A tryptophan in a helix of a group III truncated hemoglobin from Chitiniphilus marks the site studied here, where a hydrophobic patch adjoins several aspartates. The binder is a nanobody. Nothing here was measured: structures and effects on binding are all computational predictions.

Target sequence: MSSLAYAIGIDRIMAVIDDFIDVASQHPVMIALISRAPAATPWRQRLLAFWYAALDGESYRLAARNDEASLFNLVGSSEWRTLDEVLRGAIERNLPPYLARQWDRRLDSIGESIPG

Starting nanobody: QVQLVESGGGPVEAGGSLRLSCAASGRTDGIRRMAWFRQAPGKEREFLSVLNLRFSIISIADSVKGRFTMSRDPAKITVYLQMNGLKPEDTAVYYCAAVKIVEGFLLRLPEEYDDWGQGTQVTVSS

Folding the sequences together gives this model.
Amino acid sequence: MSSLAYAIGIDRIMAVIDDFIDVASQHPVMIALISRAPAATPWRQRLLAFWYAALDGESYRLAARNDEASLFNLVGSSEWRTLDEVLRGAIERNLPPYLARQWDRRLDSIGESIPG
Amino acid sequence: QVQLVESGGGPVEAGGSLRLSCAASGRTDGIRRMAWFRQAPGKEREFLSVLNLRFSIISIADSVKGRFTMSRDPAKITVYLQMNGLKPEDTAVYYCAAVKIVEGFLLRLPEEYDDWGQGTQVTVSS
Repeated sequence: MSSLAYAIGIDRIMAVIDDFIDVASQHPVMIALISRAPAATPWRQRLLAFWYAALDGESYRLAARNDEASLFNLVGSSEWRTLDEVLRGAIERNLPPYLARQWDRRLDSIGESIPG
Repeated sequence: QVQLVESGGGPVEAGGSLRLSCAASGRTDGIRRMAWFRQAPGKEREFLSVLNLRFSIISIADSVKGRFTMSRDPAKITVYLQMNGLKPEDTAVYYCAAVKIVEGFLLRLPEEYDDWGQGTQVTVSS
């Protein structure tokens, strides 16, 4: 089975992550959220690890982390709505529509899950 | 290597204004953030503002919001810090910093920046 991570390619995954970080870094909700984590948290590396795993198969359990530094522990919260909106924007700006829709659907699946 | 040169510092009376400049040269392609910090005597470096060069988004520290503004020259990699309503507690060495690989969201820590200027002194008299 071909993986979505492979089809998108790591360079474009990183472009989405870099775009997400750029936009989220100015958002008050995201700032409040990331202030819960240690100040030097390597968010780029953590987001890459999560999304590569989440896009590599149909499961995201291996990428999930059990701490406040994992933004995806917020599924179901009001903060998730903001994260979701910013991320979808980054996806759509950096991918051709066919791939963007597939990543958006993976994000939909995560959004329907109970925070772990 | 990225070279950063700050200018525009100097003595100023309380209530006055200064405009600092930071020109980047050398291997400037790929710079993702440029920032202003300051260091008062006996204190740690304090974040003031950061520019996202890709999207031209600026964030300013709450402690100076309303008095300091950051801007950029659209034609070259030069950033500015406009400082108004200066107070004696603004006396510090002001530093420009830059980074190509952005690992965090806020970029408010000096450790998150790879390249630094030598600084320009701002001295605010009462």

Numbering runs sequentially along each chain, without an antibody scheme. Residues belong to the binder unless marked as the target's. Each variant is compared with the template, the best design so far.

## Variant 1

Arg33 in CDR1 forms a salt bridge with target Asp22. In CDR3, Val102 grazes target Ile21 and Arg44, while Phe105 rests against a patch including target Phe20, Ile21, Ile34, Trp43 and Leu47. What happens to binding with R33M, V102I and F105M?

Result: It probably deteriorates sharply, and no reliable pose emerges. Losing the charge or the ring could be responsible, but the edits cannot be separated.

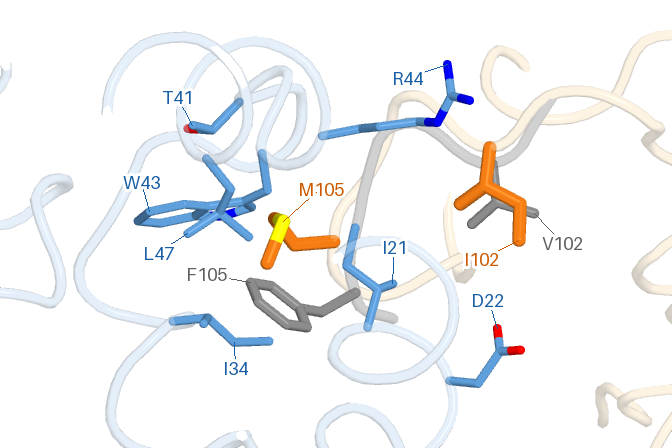
F105M and V102I overlaid on the earlier pose near target Ile21, Ile34 and Trp43, with old side chains gray, new ones orange and target residues blue. The close-ups each come from a single predicted structure, whose polar contacts are dashed; the text goes by what most predictions agree on, which may be fewer bonds.

## Variant 2

Glu103 in CDR3 forms backbone hydrogen bonds with target Trp43 and Arg44, lies against Arg44 and hydrogen-bonds to target Gln45. What verdict would you give E103K?

Result: Unfavourable; predicted binding goes down, and the pose is uncertain. In this loop, lysine may sit poorly beside the target's positive Arg44.

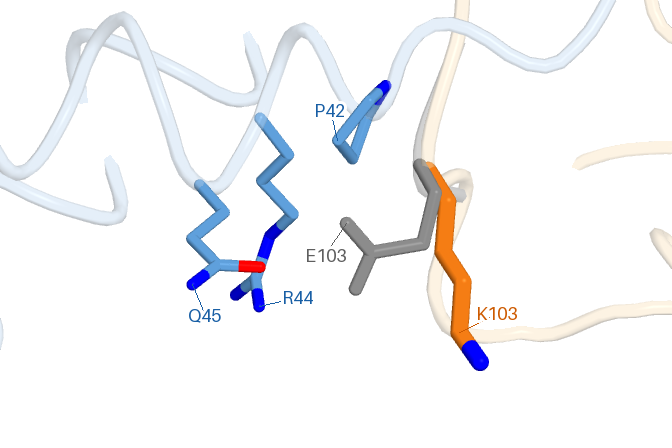
E103K beside target Pro42, Arg44 and Gln45.

## Variant 3

R33G removes the side chain that pairs with target Asp22. Is this variant going to bind worse?

Result: Yes, it is predicted to be far worse, with no dependable pose. The salt bridge probably matters, although glycine may also loosen the backbone.

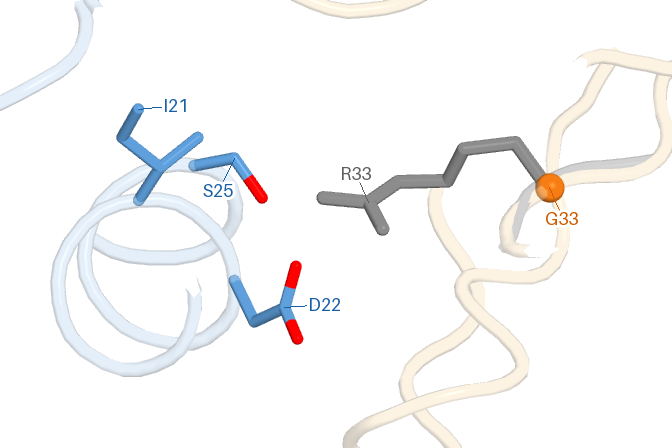
R33G overlaid on the earlier pose near target Ile21, Asp22 and Ser25.

## Variant 4

Phe55 in CDR2 lies against target Asp19 and Asp22. What happens to binding with F55R?

Result: It probably deteriorates, and the binder cannot be placed reliably. Arginine might seem suited to aspartates, but the ring's flat packing surface appears more useful.

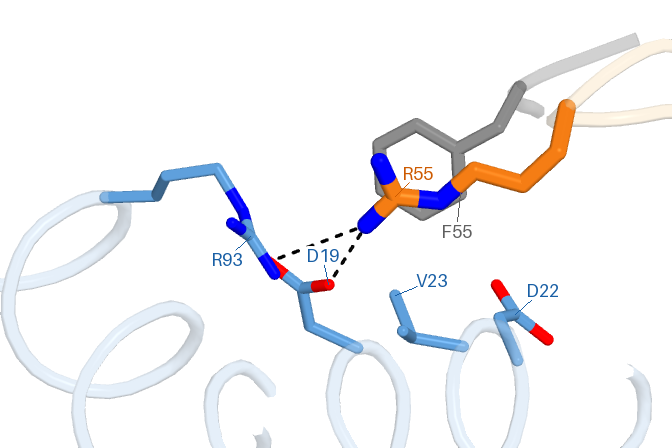
F55R near target Asp19, Asp22, Val23 and Arg93.

## Variant 5

In CDR2, Asn52 hydrogen-bonds to target Asp22 and Ile58 brushes target Gln26. Gly104 skims target Ile21, Thr41 and Trp43, and Phe105 covers the hydrophobic patch. How would you judge N52R, I58N, G104H and F105I?

Result: Strongly unfavourable; predicted binding drops and the pose is unresolved. Crowding or poorer coverage of the patch is plausible, but no edit is isolated.

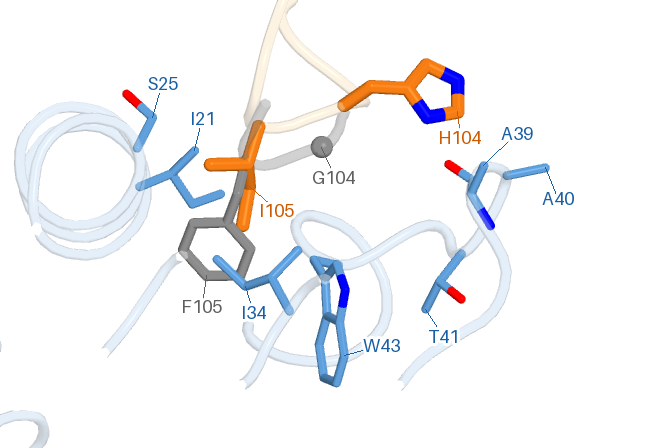
F105I and G104H near target Ile21, Ile34, Thr41 and Trp43.

## Variant 6

Arg54 in CDR2 hydrogen-bonds to target Asn94. Is the R54L variant going to bind worse?

Result: Yes, far worse in the prediction, without a trustworthy pose. Leucine offers neither a side-chain hydrogen bond nor a positive charge, probably a poor match for this acidic surface.

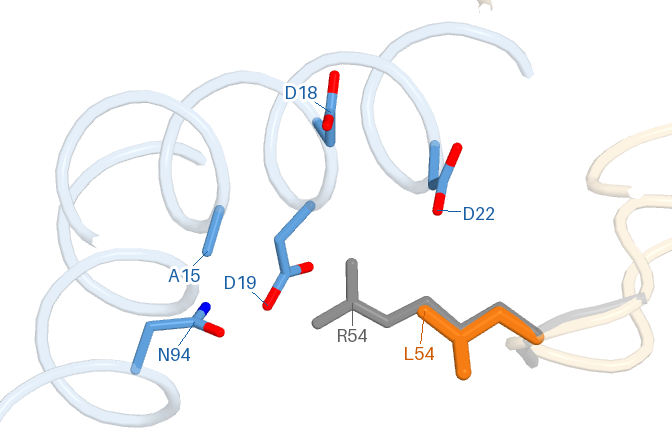
R54L overlaid on the earlier pose near target Asp19, Asp22 and Asn94.

## Variant 7

Arg54 reaches target Asn94, while Val102 and Gly104 make only glancing contact around target Ile21. What happens to binding with R54K, V102Y and G104T?

Result: It probably deteriorates, with no firm pose. Lysine keeps the charge but may miss arginine's hydrogen bonds; the bulkier CDR3 residues could equally be responsible.

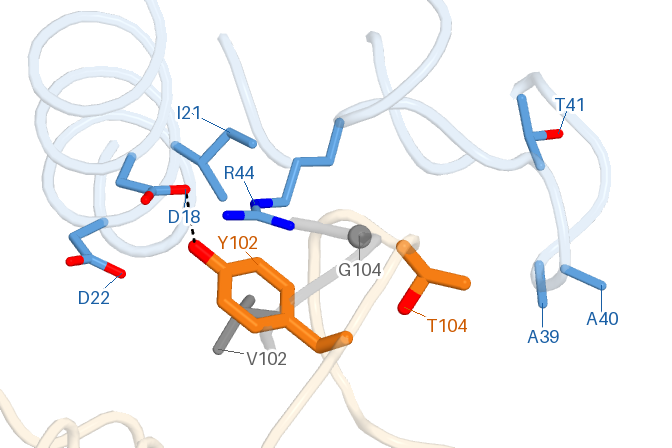
V102Y and G104T near target Ile21, Thr41 and Arg44.

## Variant 8

Ile57 in CDR2 rests against target Gln26. What is your verdict on I57T?

Result: Strongly favourable; predicted binding goes up, and this becomes the template. Thr57 still meets target Gln26, Phe55 now joins it there, and Arg54 settles against target Asp22. The smaller, more polar residue may let CDR2 sit closer.

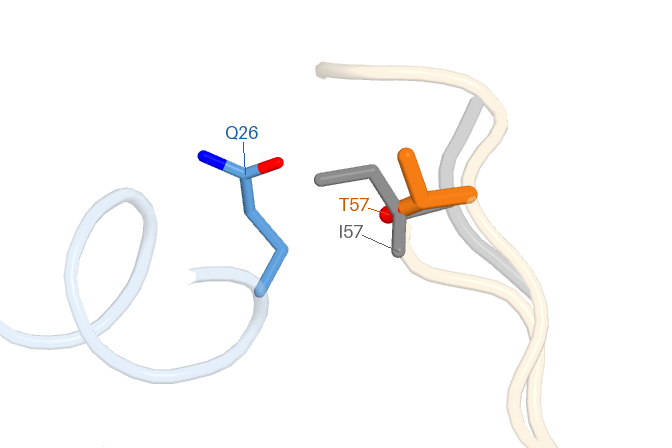
I57T beside target Gln26, with the old binder overlaid on the new pose.

## Variant 9

Asn52 now hydrogen-bonds to the backbone of target Asp22. Glu103 pairs with the backbone of target Trp43 and Arg44, Gly104 skims target Thr41, and Leu109 in CDR3 leans on target Ala39 and Ala40. Will N52D, E103K, G104K and L109I make binding worse?

Result: Yes, much worse by prediction, and no convincing pose remains. Asp52 could repel target Asp22, and the lysines target Arg44, but blame cannot be assigned.

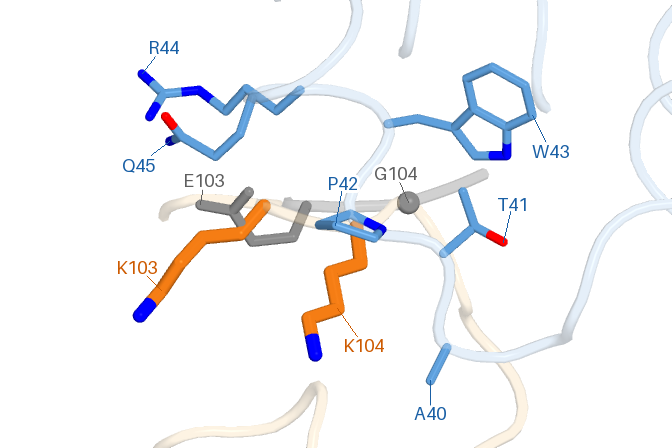
E103K and G104K overlaid on the earlier pose near target Thr41, Trp43 and Arg44.

## Variant 10

In the Thr57 template, Glu103 lies against target Arg44 alongside its backbone hydrogen bonds. What happens to binding with E103K alone?

Result: It probably deteriorates sharply. Lys103 keeps the backbone bonds but loses the packing against target Arg44, and Arg32 in CDR1 loses packing and a hydrogen bond with target Asp18. Charge repulsion may shift the binder.

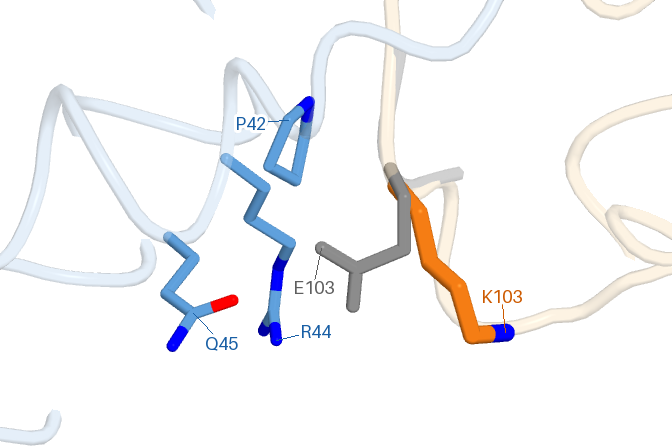
E103K on the Thr57 template, beside target Pro42, Arg44 and Gln45.

## Variant 11

Val102 and Gly104 touch the target only lightly, flanking Glu103 and its backbone bonds to target Trp43 and Arg44. What verdict would you give V102P, E103K and G104N?

Result: Favourable; predicted binding goes up, and all three edits enter the template. Asn104 hydrogen-bonds to the backbone of target Ala39 and Thr41, and Leu106 gains packing on target Ile34. Pro102 stays peripheral, Lys103 keeps only the backbone bond to target Arg44, and Arg32 loses its hydrogen bond to target Asp18. Since E103K alone is unfavourable, the new bonds or a proline-stiffened loop may compensate for it or accommodate it.

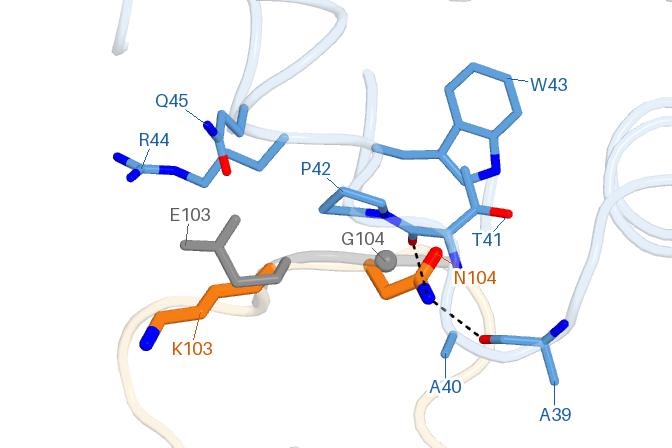
E103K and G104N near target Ala39, Thr41, Trp43 and Arg44.

## Variant 12

Leu53 in CDR2 and Pro110 in CDR3 have no lasting target contact. Leu106 lies against target Ile31 and Ile34, and Glu112 grazes target Ala39. Will L53M, L106I, P110E and E112D make binding worse?

Result: No, it is predicted to be better, and all four carry forward. Ile106 only brushes target Ile31, Ile34 and Ser35, the other three make no stable contact, and Leu109 slips off target Ala40. These contacts do not explain the gain.

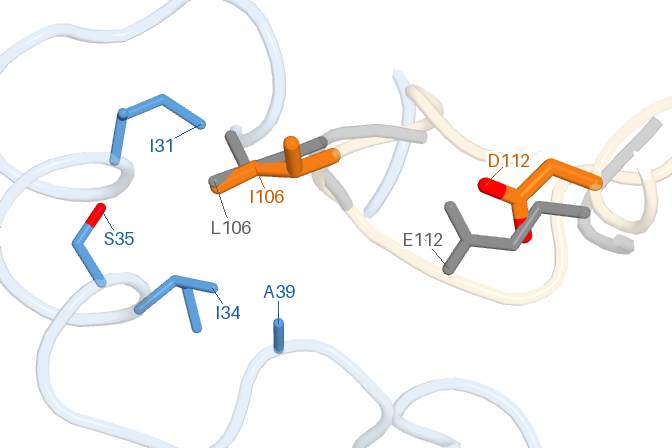
L106I and E112D near target Ile31, Ile34, Ser35 and Ala39.

## Variant 13

Arg33 pairs with target Asp22 and hydrogen-bonds to target Ser25. Phe55 covers target Asp22, Val23 and Gln26, and Ile101 in CDR3 rests on target Arg44. What happens to binding with R33V, F55L and I101Q?

Result: It probably deteriorates sharply, leaving no reliable pose. This fits the earlier losses at positions 33 and 55, though each edit's share is unknown.

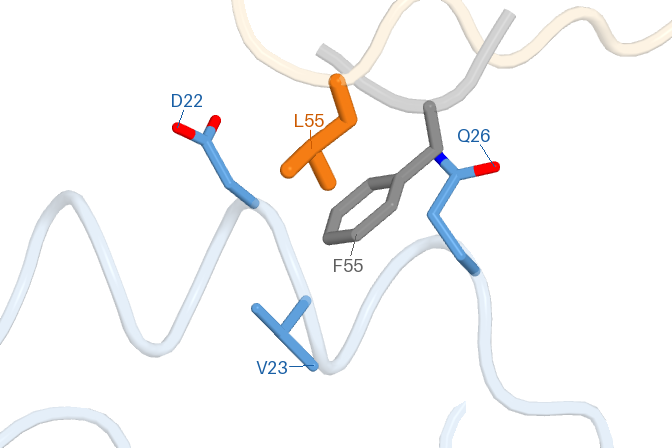
F55L near target Asp22, Val23 and Gln26.

## Variant 14

Thr57 now only grazes target Gln26. How would you judge T57N?

Result: Unfavourable; predicted binding goes down, even though Asn57 makes fuller contact with target Gln26. Polarity alone evidently falls short, and threonine's compact, branched shape may suit the position better than either asparagine or isoleucine.

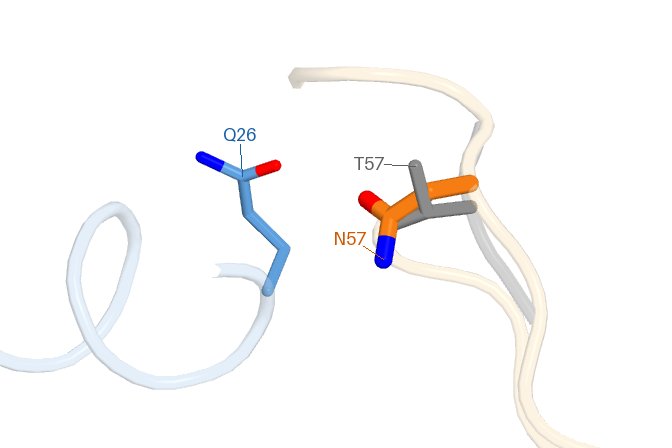
T57N beside target Gln26.

## Variant 15

Met53 has no lasting target contact, Pro102 and Ile106 touch lightly, and Lys103 bonds to the backbone of target Arg44. M53L, P102V, K103E and I106L restore their starting residues. Is this variant going to bind worse?

Result: Yes, it is predicted to be far worse. Glu103 regains its contacts with target Trp43 and Arg44, and packing returns at target Ser25, Ile34 and Ala40. However, hydrogen bonds from Asn52 to target Ser25 and from Asn104 to target Thr41 disappear, and Phe105 leaves target Leu47. The loop residues probably work as a set.

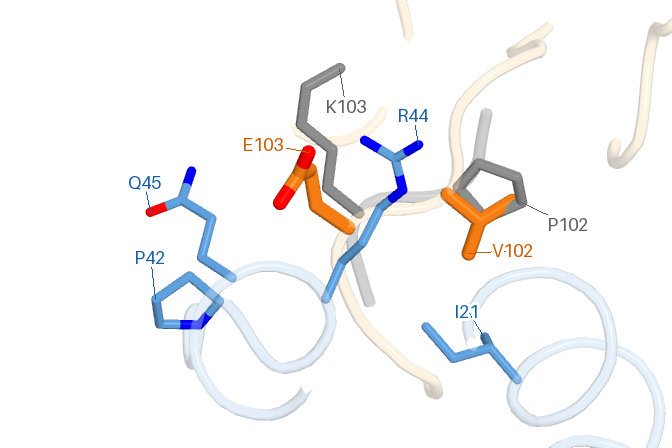
K103E and P102V near target Ile21, Pro42, Arg44 and Gln45.

## What the target wants

The best design is variant 12, carrying L53M, I57T, V102P, E103K, G104N, L106I, P110E and E112D. It is predicted to bind far better than the start, with a confidently modelled interface.

Final sequence: QVQLVESGGGPVEAGGSLRLSCAASGRTDGIRRMAWFRQAPGKEREFLSVLNMRFSTISIADSVKGRFTMSRDPAKITVYLQMNGLKPEDTAVYYCAAVKIPKNFILRLEEDYDDWGQGTQVTVSS

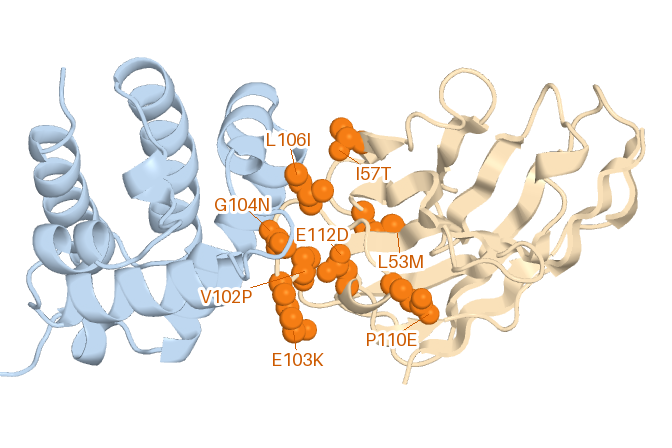
The final complex, with the target pale blue, the binder pale orange and side chains that differ from the start as orange spheres.

The predictions favour surrounding target Asp22 with Arg32, Arg33 and Arg54, the last also pairing with target Asp19 despite lying near target Arg93. Asn52 adds hydrogen bonds to target Asp22 and Ser25. Position 55 suits an aromatic ring over target Val23 and Gln26, and position 57 a compact threonine.

In CDR3, the predictions favour Phe105 on the hydrophobic patch around target Trp43, although it is only ever replaced alongside other edits. Ile101 rests on target Arg44, while Pro102, Lys103 and Asn104 are favoured together, with the latter two bonding to the target's backbone at Arg44 and Thr41. The predictions argue against removing the charge at 33 or 54, giving up either phenylalanine, or introducing Lys103 on its own.